User: How does this 93-residue minibinder sit on its target, a sulfotransferase from the grass family?

Target: MVMATSNEPDAVGPVPFKDIAGAVPLTTVSGYPSDPKLWQSFTPRRGDVVLASPPKCGTTWLKALAFATMARGVYPPVDAEPHPLVRLNPHDCVPFMEMLFAAGQGRSKMDALPSPRLMATHMHHSILPASIKDNADCKIIYICREPKDMVVSLWHFARRTQPDLLFSDTGPIWDHVLGYWNASKASPETVLFLRYDEMLRDPVGNVKKAARFVGQPFSPAEEEAGVVMDVVRLCSFETLRNLEINRAGEVGDWASYMTPDMARRLDAVVDEKLRGSGLSFA

Starting design: SEFKKRFDELVEEFKKGGDPYEVGLKLLTLYAKVVKSGFSEENKKLLKEIEKLADEIVVELIKKPNKDYFEDVGMTLLFFFDYFKLKFEELKK

Expert: Mostly through its fourth helix. Binder M75, F79, F80 and Y83 cover a largely nonpolar surface, while binder D72 pairs with target K56. From helix 2, binder E22 pairs with target R160. All structures and outcomes here are computed predictions, not measurements. Each variant makes replacements in the template, the best binder so far.

User: What happens with K36→R and V73→A?

Expert: K36, in helix 2, rests on target L165, and V73, in helix 4, grazes target F157. The variant comes out level in the prediction, so the template stays. Both new residues keep those contacts, suggesting some tolerance here.

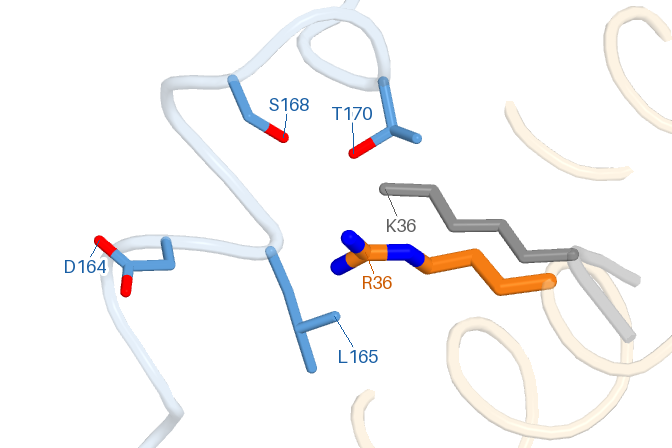
K36→R near target L165, with the old side chain gray, the new one orange and target residues blue. Throughout, dashed lines are the polar contacts of just the one model drawn; the discussion ignores those that don't recur across predictions.

User: And F80→A with K87→L?

Expert: In helix 4, F80 nestles among target L154, F157, L166, F167 and P172, while K87 brushes target T170. This pair falls far behind, with no reliable pose predicted. Removing the large ring probably empties a hydrophobic patch, though K87→L may contribute.

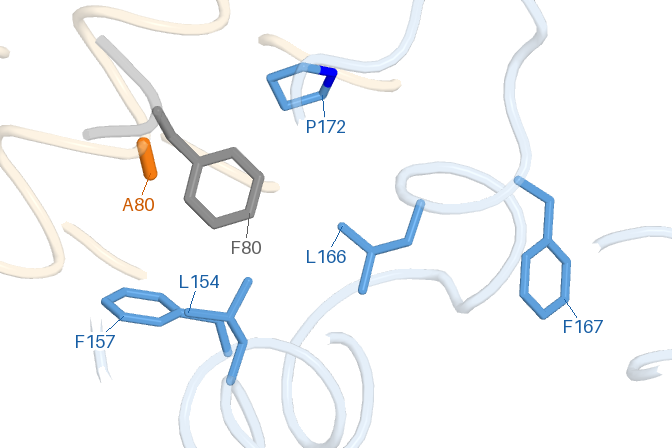
F80→A among target L154, F157, L166, F167 and P172.

User: What about D68→N and D72→Q?

Expert: Early in helix 4, D68 hydrogen-bonds to the backbone of target I245, and D72 forms the salt bridge to target K56. The prediction puts the variant far behind and cannot place it confidently. Amides remove both negative charges, so losing the salt bridge is a plausible cause.

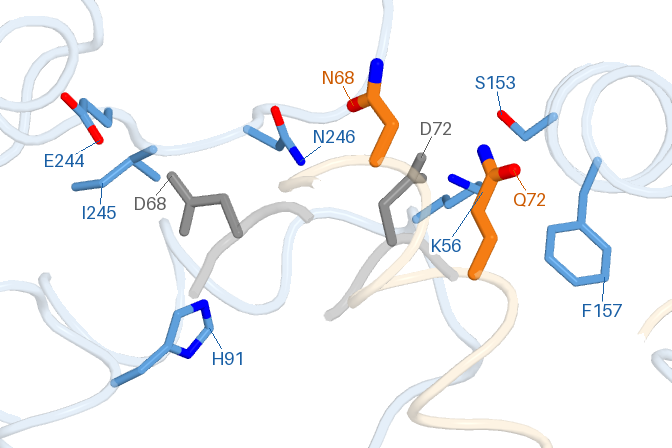
D68→N and D72→Q, overlaid on the template's pose, near target K56 and I245.

User: How do V58→A and L77→V fare?

Expert: V58, in helix 3, skims target P33, and L77, in helix 4, leans on target F157. Together the replacements come out behind. A58 meets target Y32, but V77 has no stable partner, perhaps because valine is too short to reach the ring.

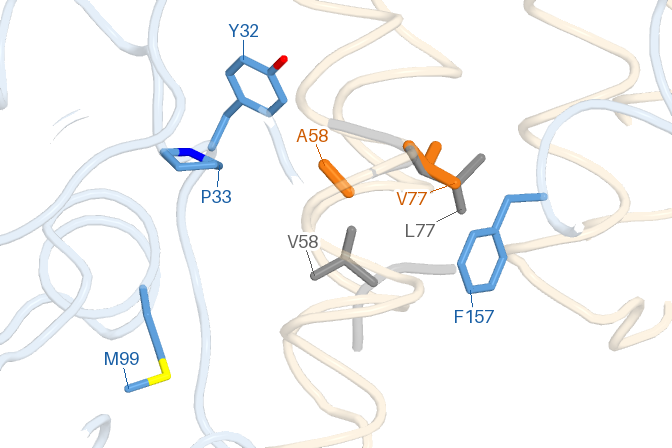
V58→A and L77→V with target Y32, P33 and F157.

User: What do L25→F and T76→F do?

Expert: L25, in helix 2, touches target F157, R160 and T161; T76, in helix 4, also touches F157. The variant lands behind the template. F25 loses target R160, F76 adds target P55, K56 and L154, and binder L77 leaves target F157. The added rings may crowd their neighbours.

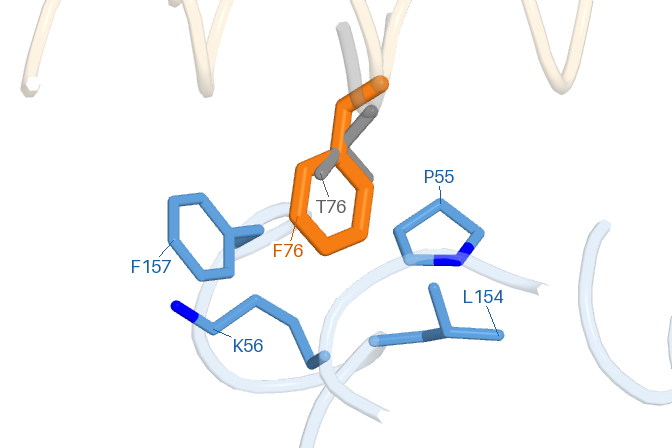
T76→F beside target P55, K56, L154 and F157.

User: And T29→S with D82→Q?

Expert: T29, in helix 2, lies against target Q162, and D82, in helix 4, against target I127. This variant comes out ahead in the prediction and becomes the template. S29 hydrogen-bonds to target Q162, while Q82 reaches target S34, M123 and I127. A longer, neutral side chain may suit that partly nonpolar spot, but either replacement could be responsible.

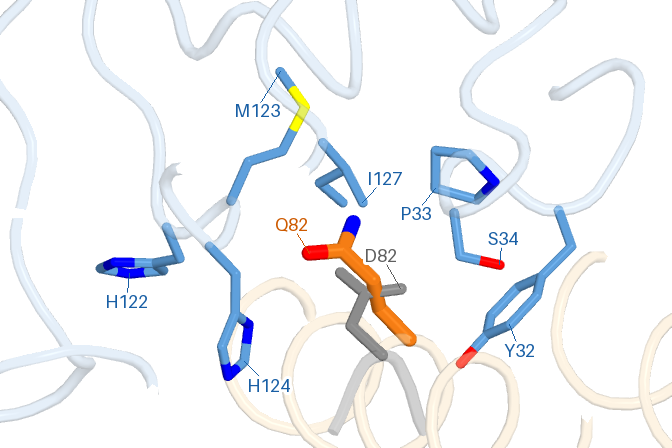
D82→Q near target S34, M123 and I127.

User: What about T76→M and F79→L?

Expert: T76 contacts target P55 and F157, while F79 sits among target P55, H122, H124, P172 and H176. The pair comes out far behind. The pose moves, and although M76 adds target L154, L79 retains only target P55 and H176. Leucine probably cannot match a flat ring against prolines and histidines.

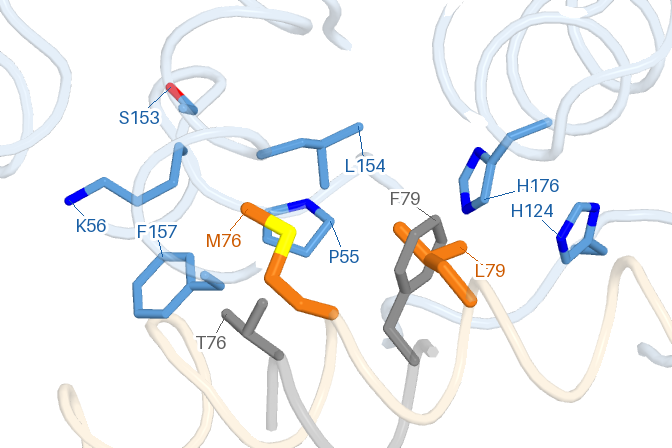
F79→L and T76→M with target P55, L154, F157 and H176.

User: How about T76→Y and L77→Y?

Expert: Both original residues touch target F157, and T76 also meets target P55. The prediction leaves this variant far behind. Y76 adds target K56 and L154, but Y77 hardly reaches target F157, and binder M75 loses target M99. The extra bulk seems to disrupt nearby packing.

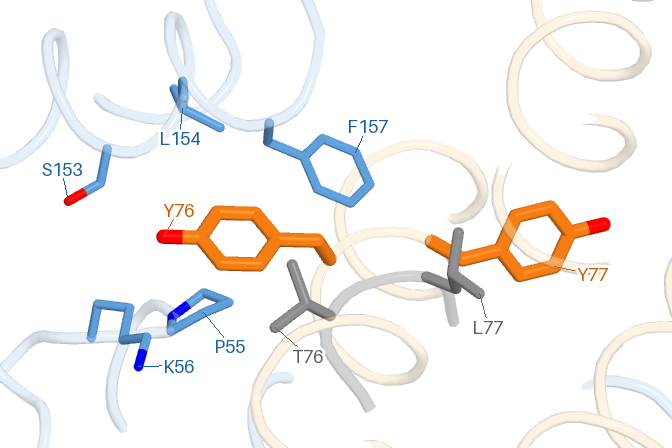
T76→Y and L77→Y near target P55, K56, L154 and F157.

User: What happens with Y21→L and D68→Y?

Expert: Y21, in helix 2, lies against and hydrogen-bonds to target F157 and R159. In this template, D68 hydrogen-bonds to target N89. The variant comes out ahead, and both replacements carry forward. L21 only grazes target F157, while Y68 spreads over target N89, H91 and D92, hydrogen-bonding to D92. Binder D72 gains a hydrogen bond to target N246, and binder K87 a salt bridge to target D175. These gains may outweigh the lost contacts.

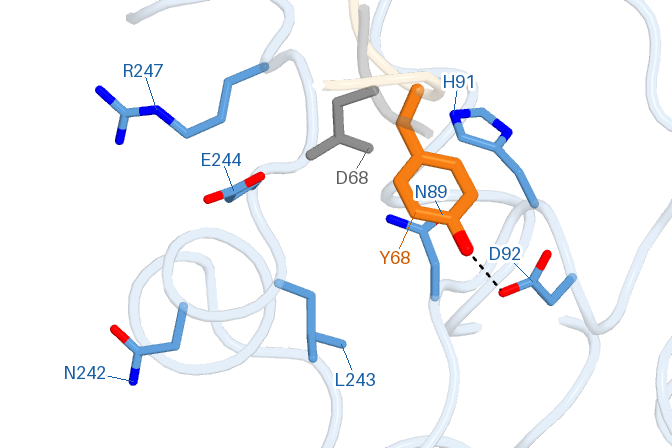
D68→Y beside target N89, H91 and D92.

User: And Y68→D with T76→V?

Expert: Y68 covers target N89, H91 and D92, and T76 touches target P55 and F157. This combination ends up far behind. D68 bonds only to target N89; V76 keeps threonine's partners, though binder L77 loses target F157. Losing either the tyrosine ring or the threonine hydroxyl could matter.

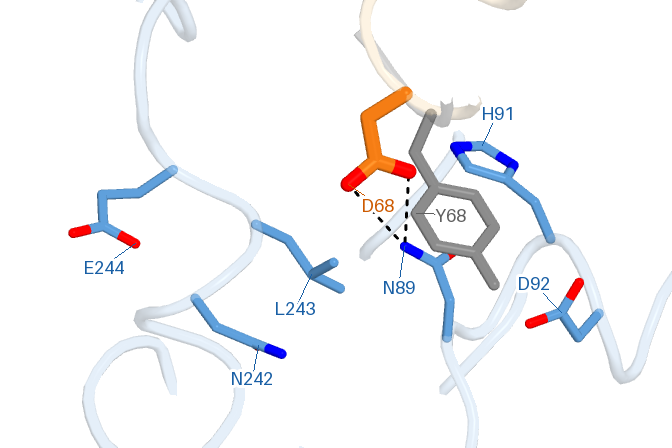
Y68→D beside target N89, H91 and D92.

User: What do L77→F and F79→Y do?

Expert: L77 rests on target F157, and F79 on target P54, P55, H122, P172 and H176. The variant is far behind in the prediction. F77 scarcely meets target F157, and Y79 loses target H122. A rigid ring at 77 or an added hydroxyl at 79 may fit poorly.

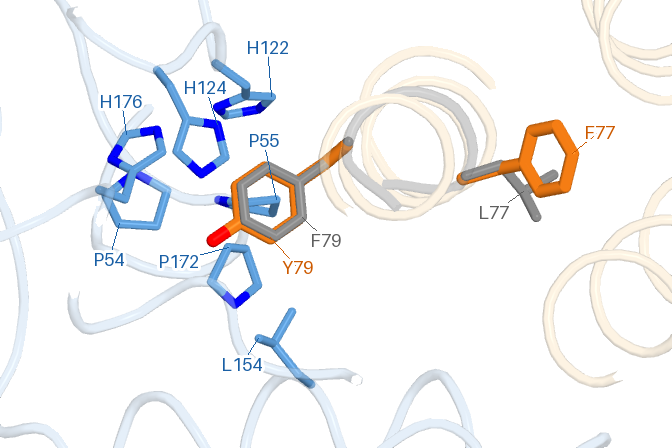
F79→Y and L77→F with target P54, P55, H122, P172 and H176.

User: How do Y83→V and K87→N fare?

Expert: Y83 touches target L165, G171 and P172 and hydrogen-bonds to the backbone of target T170. K87 pairs with target D175. The variant drops far behind. V83 merely brushes target P172, and N87 trades the salt bridge for a bond to target T170's backbone, probably too little compensation.

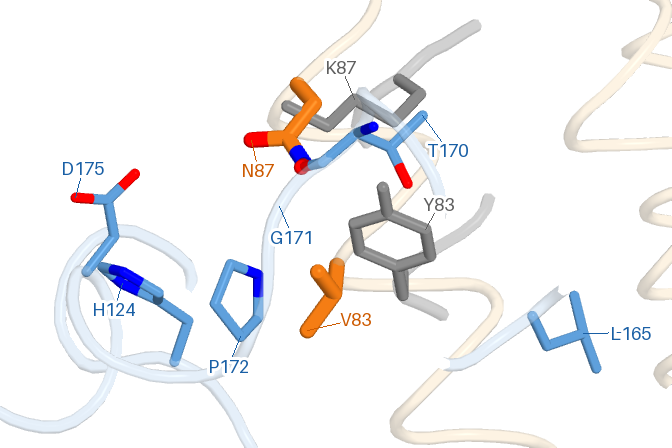
Y83→V and K87→N near target T170, P172 and D175.

User: What about Y68→D and M75→L?

Expert: Y68 lies across target N89, H91 and D92, and M75 across target F96, E98, M99 and H122. The prediction is about even, leaving the template unchanged. L75 keeps methionine's partners, and D68 bonds to target N89 while nearing the like charge of target E244. This suggests T76→V drove the earlier setback with Y68→D, unless leucine compensates here. Valine's own contacts do not explain that setback.

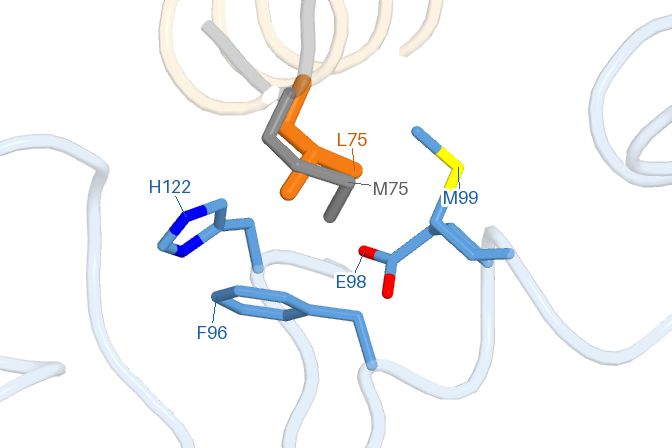
M75→L among target F96, E98, M99 and H122.

User: And E51→F with D72→P?

Expert: E51, in helix 3, skims target S34, while D72 engages target K56 and N246. The result comes out far behind. The binder shifts, F51 finds no lasting partner, and P72 only touches target N246. Proline removes the salt bridge and may also distort helix 4.

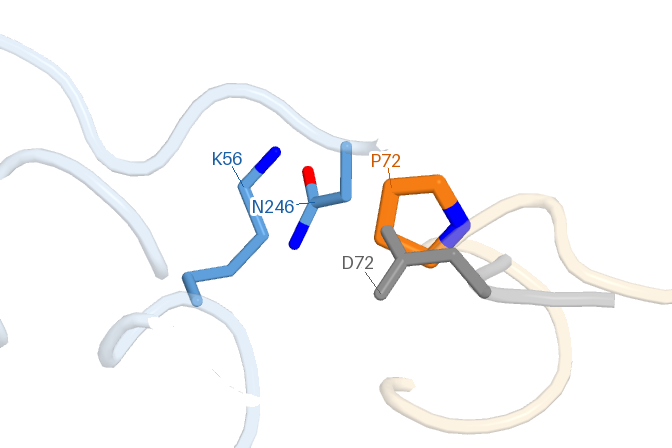
D72→P near target K56 and N246.

User: What happens with I62→Y and F79→V?

Expert: I62, in helix 3, contacts target L26 and M99, and F79 fills the target's proline and histidine pocket. The prediction places this variant behind. Y62 keeps target L26 and bonds to the backbone of target V24, while V79 retains only target P55 and H122, probably underfilling the pocket.

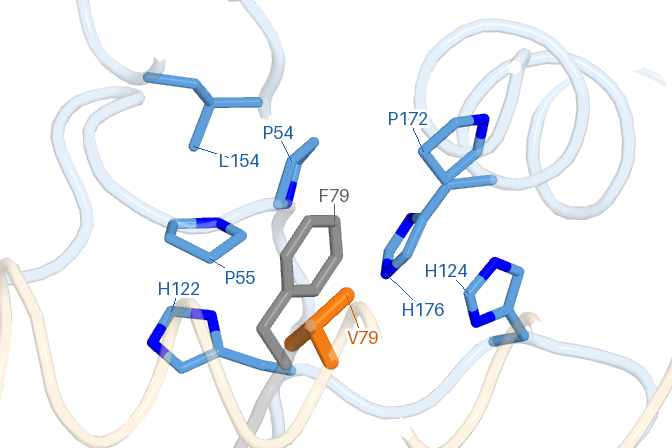
F79→V with target P55, H122, P172 and H176.

User: Which design is best overall?

Expert: The one carrying Y21→L, T29→S, D68→Y and D82→Q. It comes out far ahead of the start in the prediction, with a confidently modelled interface.

Final design: SEFKKRFDELVEEFKKGGDPLEVGLKLLSLYAKVVKSGFSEENKKLLKEIEKLADEIVVELIKKPNKYYFEDVGMTLLFFFQYFKLKFEELKK

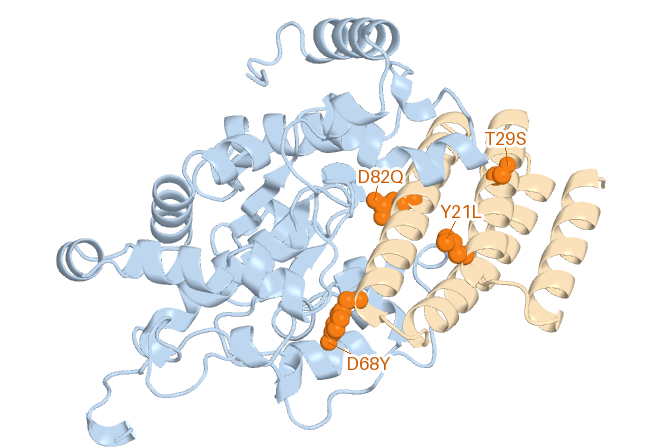
The final complex, with the target pale blue, the binder pale orange and side chains that differ from the start as orange spheres.

User: What does this target want from a binder?

Expert: Replacements come in pairs, so individual preferences are inferences. The predictions favor an interface carried by binder helix 4: phenylalanine at 79 for the proline and histidine pocket, phenylalanine at 80 and leucine at 77 against target F157, and tyrosine at 83 over target P172. Methionine or perhaps leucine serves at 75. Around this core, they favor aspartate at 72 for target K56 and lysine at 87 for target D175. Binder Q82 and Y68 accompany gains, though Y68 may be dispensable.

They disfavor shrinking the aromatic anchors, adding a hydroxyl at 79, removing the charge at 72, or swapping L77 for valine or a ring. At 76 they favor small, polar threonine: every variant with a bulkier or less polar residue there comes out behind, even when that residue touches more of the target.